Biochemist: The target is a DNA-binding phage zinc finger domain-containing protein from unclassified Caudoviricetes, possibly just one domain: MDADPGLLARNDQLEKELADLRGKFFEALKFVRLGALGATCDSCGAKPSKHCYGNGPMWPPHRGRHEKALKELDELLAEAADVV

The starting minibinder is: MWRMMRRMARMIVKLAKKGDEKLAERLEERLLAFFIDAGMDLAGNHSKRAFRLGRKLRRKLDRALEEAKTEPDEDKAVNRMMRLGRRFIRKLQ

Backbone model:
């Protein structure tokens, strides 16, 4: 059964939007060093959306957490592009 | 930064409506993390309160995403998610 042309056009648009989001989002995140809470912290084990823990809750997060979060988001957006 | 979060919210809505619920939920978790991260950076040191309110925000975002699946107006669904994030951050300021 042939694919609906409207469905194919919508899928192509979604792929473009994911690629554009990936590029622009990473540039902004690198510049402002935001998004660390997206990853599990290797230093204290804090899970996503949870604060780092040292002598009690801490801010800013442990070193390296934001770079890990950016790498994982990049992989997630690449996975999304493959599925759509 | 708000523009980029809005674009992420729109992608989450599009994925949920397309039926990619698992991927939409994974991106929703990242959007939540960004709202909490932004709240901490913009509002100063309200760390315990930010994370307590963040748990409530997660439930609100989950409901908004579920509603988005049947909302014909994509902008309305996106606005709903963004308002939740902005309100969260305002409570921390």
């Amino acid at each position: 059964m042939d694919a609906d042309p409207g469905l194919l056009a919508r899928n192509d648009q979604l792929e473009k939007e994911l690629a554009d989001l990936r590029g622009k989002f990473f540039e902004a995140l690198k510049f402002v060093r935001l998004g660390a809470l997206g990853a599990t912290c290797d230093s204290c084990g804090a899970k996503p959306s949870k604060h780092c823990y040292g002598n009690g809750p801490m801010w800013p997060p442990h070193r390296g957490r934001h770079e890990k979060a950016l790498k994982e988001l990049d992989e997630l957006l690449a996975e999304a592009a493959d599925v759509v | 930064m708000w523009r980029m979060m809005r674009r992420m919210a729109r992608m989450i809505v599009k994925l949920a409506k397309k039926g990619d619920e698992k991927l939409a939920e994974r991106l929703e978790e990242r959007l939540l993390a960004f709202f909490i991260d932004a709240g901490m950076d913009l509002a100063g040191n309200h760390s315990k309160r930010a994370f307590r309110l963040g748990r409530k925000l997660r439930r609100k975002l989950d409901r908004a995403l579920e509603e988005a699946k049947t909302e014909p107006d994509e902008d309305k669904a996106v606005n709903r998610m963004m308002r939740l994030g902005r309100r969260f951050i305002r409570k921390l300021q």

How does it sit?

Structural biologist: Its first helix lies against target L21 and F25, its second crosses target L76 and the stretch around L37, and its third sets F51 beside target H51. All structures and outcomes here are computed predictions, and real binding may differ.

Biochemist: Take the first candidate. Is binder mutation H46->L an upgrade?

Structural biologist: Yes, a predicted upgrade, and the new incumbent. The loop histidine has no steady contact, whereas leucine nestles against target H51, P57 and W59. Those rings probably suit a nonpolar neighbour.

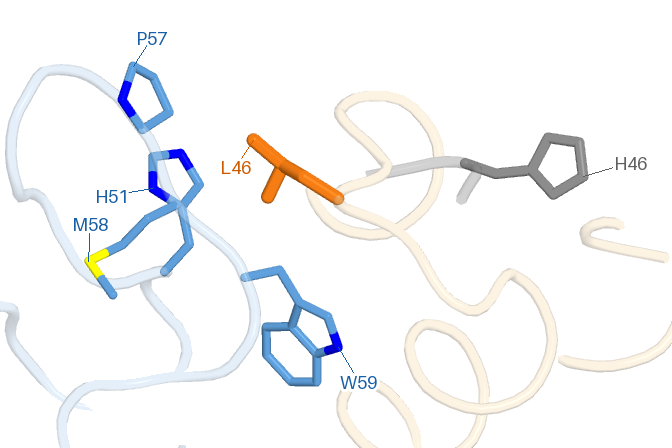
H46->L near target H51, P57, M58 and W59, with the old side chain gray, the new orange and target residues blue. Only one of the repeated predictions is pictured each time, with dashes for its possible hydrogen bonds; the discussion ignores those that don't recur across predictions.

Biochemist: Does R26->K reduce the binder's affinity?

Structural biologist: No, predicted affinity stays about level, so the incumbent stands. Lysine still leans on target L76 but loses the salt bridge to target E79, which suggests that bridge is dispensable.

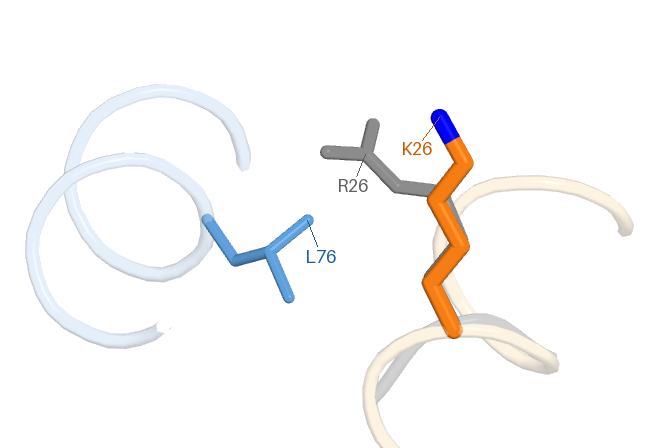
R26->K beside target L76.

Biochemist: Is the interaction likely to be reinforced by R26->Y + E29->K?

Structural biologist: No, likely badly undermined, with no reliable placement. In the incumbent, R26 meets target L76 and E79, while E29 only grazes target P48 and S49. Either the bulky ring or the charge reversal could be responsible.

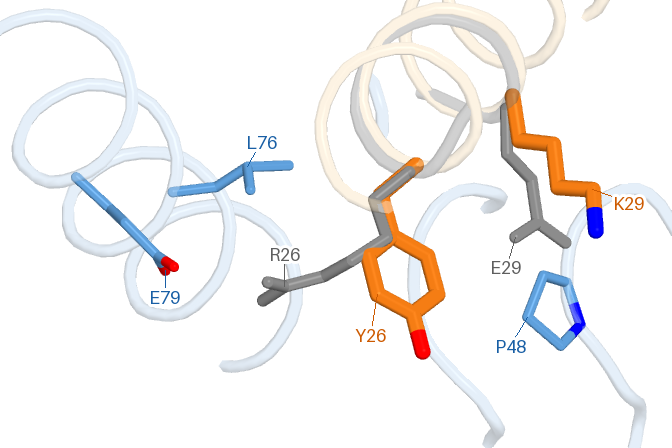
R26->Y + E29->K with target P48, L76 and E79.

Biochemist: Any binding penalty from M1->K?

Structural biologist: Yes, a predicted penalty. Both side chains touch target L34, so contacts explain little. A charge may be less welcome than methionine beside that leucine.

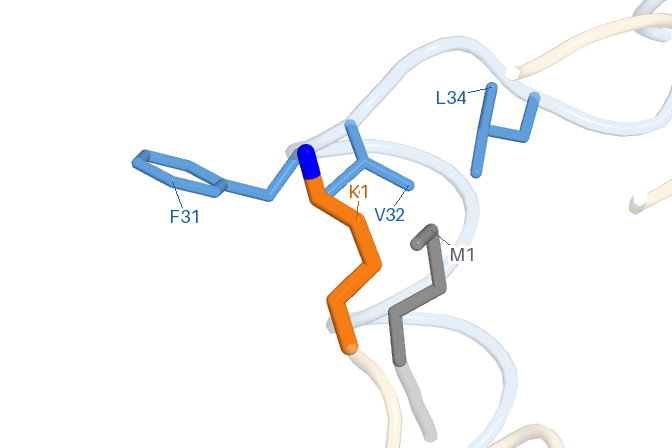
M1->K near target F31, V32 and L34.

Biochemist: Is the L23->R + L46->H + F51->E variant a weaker or stronger partner?

Structural biologist: Much weaker, the model suggests, and it cannot be placed with confidence. Binder L23 normally lies along target L76, E79, A80 and V83, and F51 covers target L37 and S49 through H51. Charging both while undoing the loop leucine plausibly strips away too much hydrophobic contact.

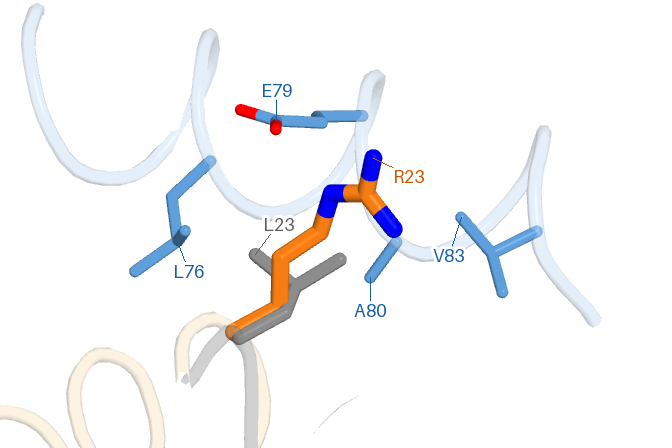
L23->R with target L76, E79, A80 and V83.

Biochemist: Does A33->D + D37->L do anything to binding at all?

Structural biologist: Yes, it sharply weakens predicted binding, leaving the docking uncertain. Leucine cannot reproduce D37's hydrogen bonds to the backbone of target G35 and A36, and aspartate puts a charge where A33 touches target L37. Either could hurt.

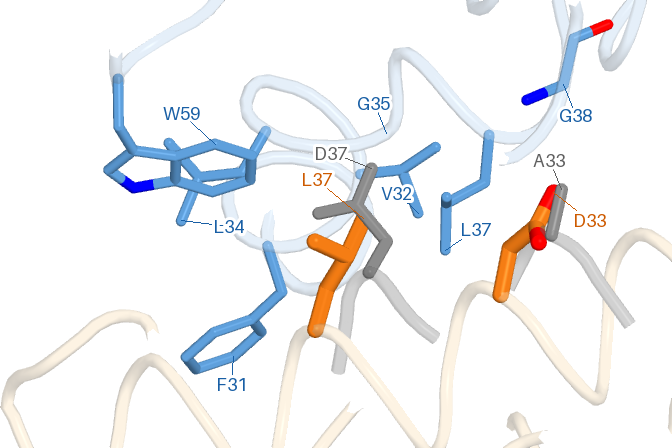
A33->D + D37->L near target L34, G35, L37 and G38.

Biochemist: Is R3->E + R26->K + F51->K an upgrade?

Structural biologist: No, a predicted downgrade. Position 3 has no steady contact either way, and R26->K alone is neutral, so suspicion falls on K51. It only brushes target H51, giving up the ring's broad coverage, and binder I36 also loses target L37.

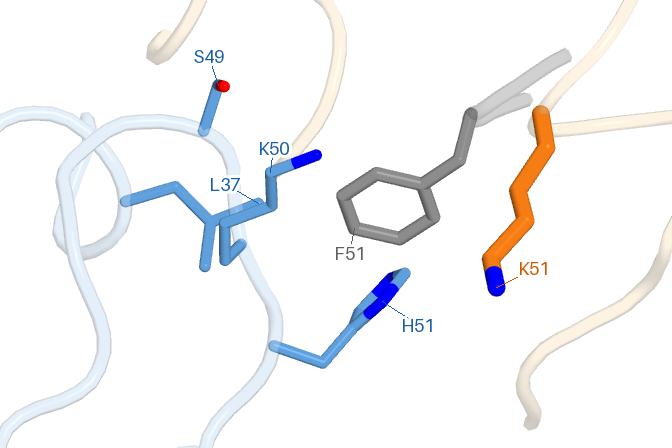
F51->K with target L37, S49, K50 and H51.

Biochemist: Does E21->L + D41->E reduce affinity?

Structural biologist: No, it raises predicted affinity, and both mutations enter the incumbent. The contacts don't say why: binder position 21 has no steady partner before or after, and either acid at 41 merely skims target W59. Binder M8 gains target L73, but other contacts disappear.

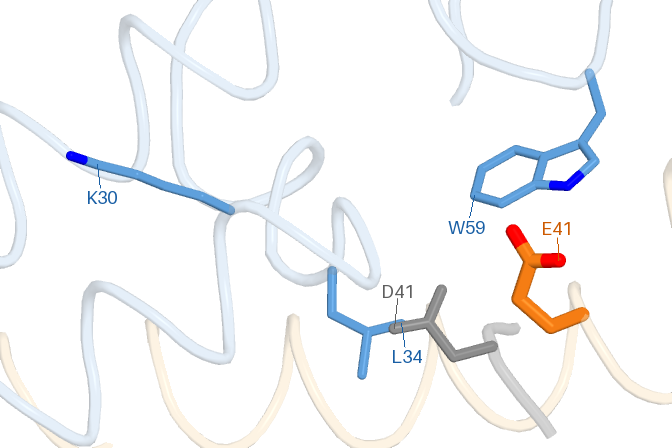
D41->E near target K30, L34 and W59.

Biochemist: Is the interaction likely to be reinforced by L15->W + D37->L?

Structural biologist: No, likely severely undermined, with no trustworthy arrangement. D37's backbone hydrogen bonds are sacrificed again, and tryptophan may be too large where L15 fits against target A80, V83 and V84.

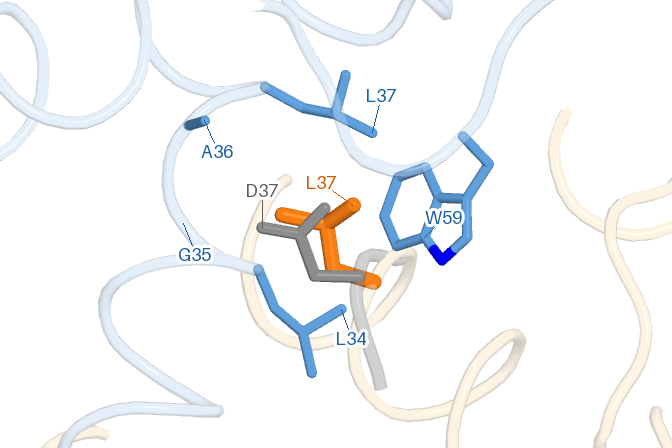
D37->L with target L34, G35, A36, L37 and W59.

Biochemist: Any binding penalty from L15->F + R26->K + E41->V?

Structural biologist: Yes, the model predicts one. Phenylalanine keeps only target A80 of leucine's three partners, and binder M11 and K14 lose target V84. K26 drops the salt bridge and V41 stays marginal. Poor fit of the ring is plausible, though not isolated.

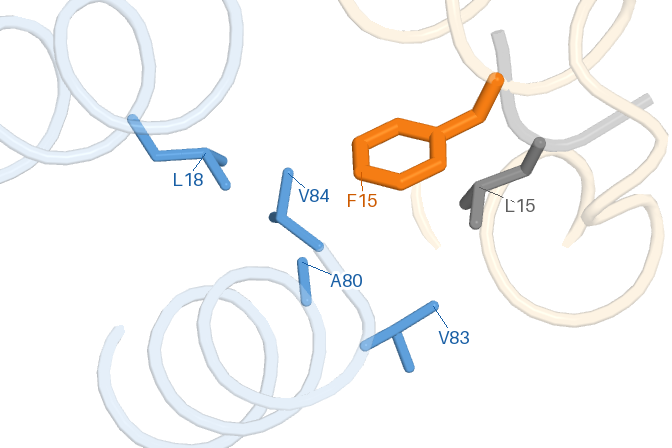
L15->F near target L18, A80, V83 and V84.

Biochemist: Is the A33->R + F51->L variant a weaker or stronger partner?

Structural biologist: Weaker, by prediction. Arginine reaches beyond target L37 to G38 and S49, but L51 retains only target H51, and binder R30 loses its hydrogen bond to target G38. Leucine may be too small to replace the ring, or arginine may crowd its neighbours.

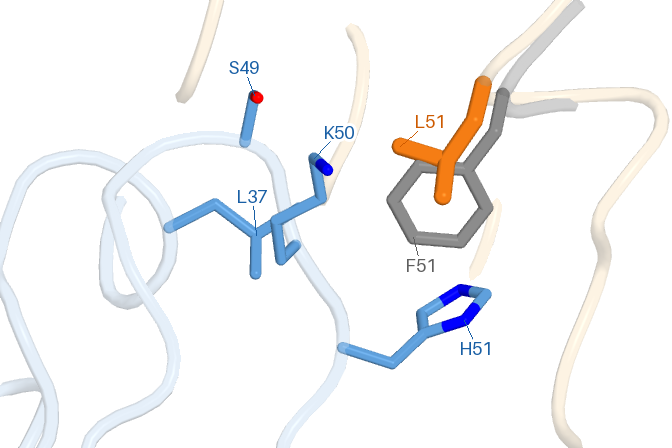
F51->L with target L37, S49, K50 and H51.

Biochemist: Does K14->E + F34->L + R58->K do anything to binding?

Structural biologist: Yes, it strengthens modelled binding, and all three join the incumbent. Position 14 still touches target V84, and 58 has no steady contact. Binder F34 rests on target L34, G35 and L73, whereas leucine makes only glancing contacts. Meanwhile binder M1 gains target F25 and L29, and M4 gains target L21. The smaller residue may let the first helix settle differently, but no single mutation can take the credit.

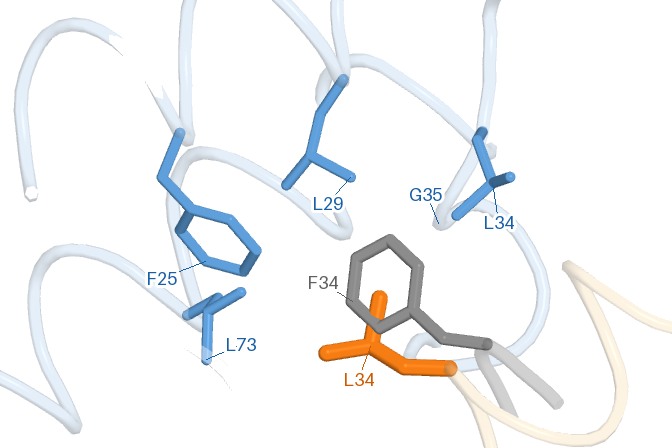
F34->L among target F25, L29, L34, G35 and L73.

Biochemist: Is M4->A an upgrade?

Structural biologist: No, a computed downgrade. Methionine spans target L21, F25 and L77, while alanine reaches only F25, probably leaving that hydrophobic patch underfilled. Binder R30 also loses bonds to target G38 and E72.

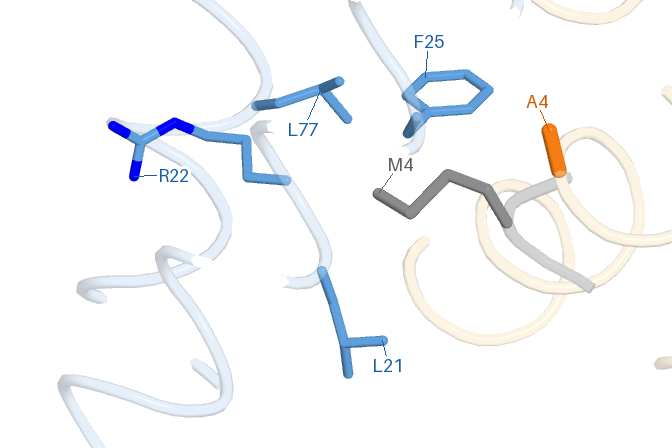
M4->A with target L21, R22, F25 and L77.

Biochemist: Does R30->Q + A38->L reduce affinity?

Structural biologist: Yes, predicted affinity falls steeply, and no convincing complex emerges. R30 hydrogen-bonds to the backbone of target G38 and A69 and pairs with target E72, a network the shorter, neutral glutamine is unlikely to sustain. Binder A38 hardly meets target L34, but enlarging it could also interfere.

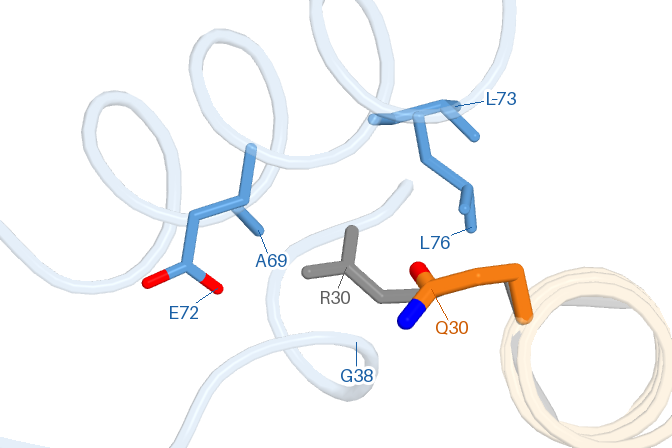
R30->Q with target G38, A69, E72, L73 and L76.

Biochemist: Is the interaction likely to be reinforced by M4->Y + E14->K + D37->L?

Structural biologist: No, likely greatly undermined, with the binding mode unresolved. Lysine returns beside target V84, a rigid ring replaces methionine at the target F25 patch, and D37's hydrogen bonds, now including target L37, are forfeited. Their shares can't be separated.

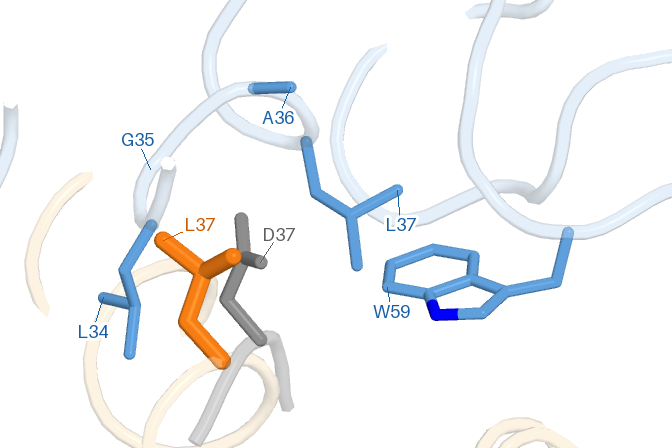
D37->L beside target L34, G35, A36, L37 and W59.

Biochemist: Any binding penalty from M4->K?

Structural biologist: Yes, a large predicted penalty. Lysine leaves target L21, F25 and L77 for F31, and binder M1 loses target F25 and L29. Together with the alanine result, this suggests the patch needs both length and nonpolar character.

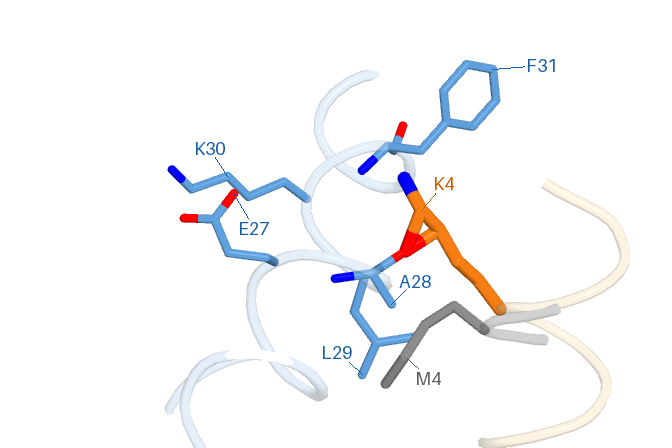
M4->K near target E27, A28, L29, K30 and F31.

Biochemist: Is the D37->L + L46->H variant a weaker or stronger partner?

Structural biologist: Far weaker in the prediction, with no dependable pose. It removes both D37's hydrogen bonds and the leucine lying against target H51 and P57 through W59. The starting design docks with H46, so D37->L is the stronger suspect, though it never appears alone.

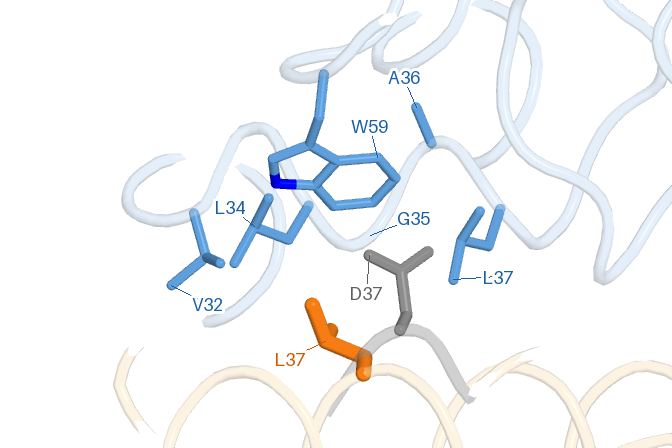
D37->L near target V32, L34, G35, A36, L37 and W59.

Biochemist: Does M11->L + L34->S do anything to binding?

Structural biologist: Yes, it weakens predicted binding. Position 11 keeps target A80 but trades A81 for V84, and serine loses even leucine's light contacts. Binder M1 lets go of target F25 and L29, and M4 of target L21, so either mutation may unsettle the first helix.

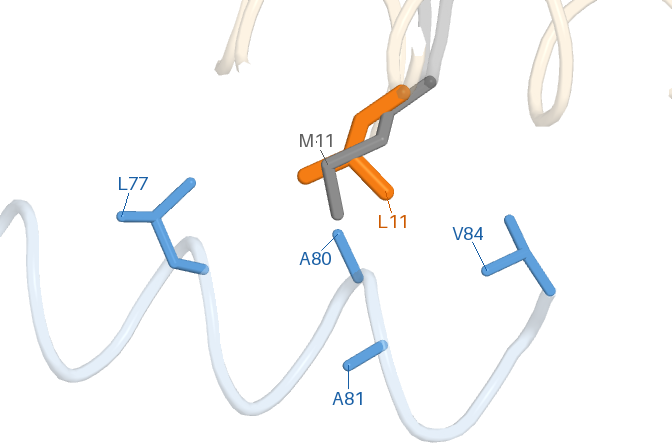
M11->L with target L77, A80, A81 and V84.

Biochemist: Which design comes out best overall?

Structural biologist: The incumbent, carrying K14->E + E21->L + F34->L + D41->E + H46->L + R58->K. It has a confidently modelled interface and is predicted to bind far better than the start: MWRMMRRMARMIVELAKKGDLKLAERLEERLLALFIDAGMELAGNLSKRAFRLGRKLKRKLDRALEEAKTEPDEDKAVNRMMRLGRRFIRKLQ

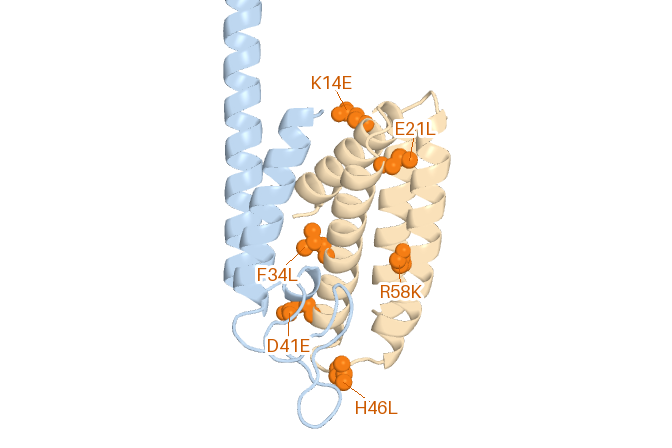
The final complex, with the target pale blue, the binder pale orange and side chains that differ from the start as orange spheres.

Biochemist: So what does this target want from a binder?

Structural biologist: The predictions favor hydrophobic contacts around a polar centre. Single mutations support methionine at binder positions 1 and 4, against the target F25 patch, and leucine at 46, against target H51, P57 and W59. Combined mutations suggest, less directly, keeping leucines at 15 and 23 along the target's last helix, phenylalanine at 51, and D37 and R30 to hydrogen-bond with target backbone. Position 26 accepts either arginine or lysine. The predictions discourage lysine at 1 or 4 and alanine at 4, and more tentatively aromatic bulk at 15, charge at 51 and leucine in place of D37.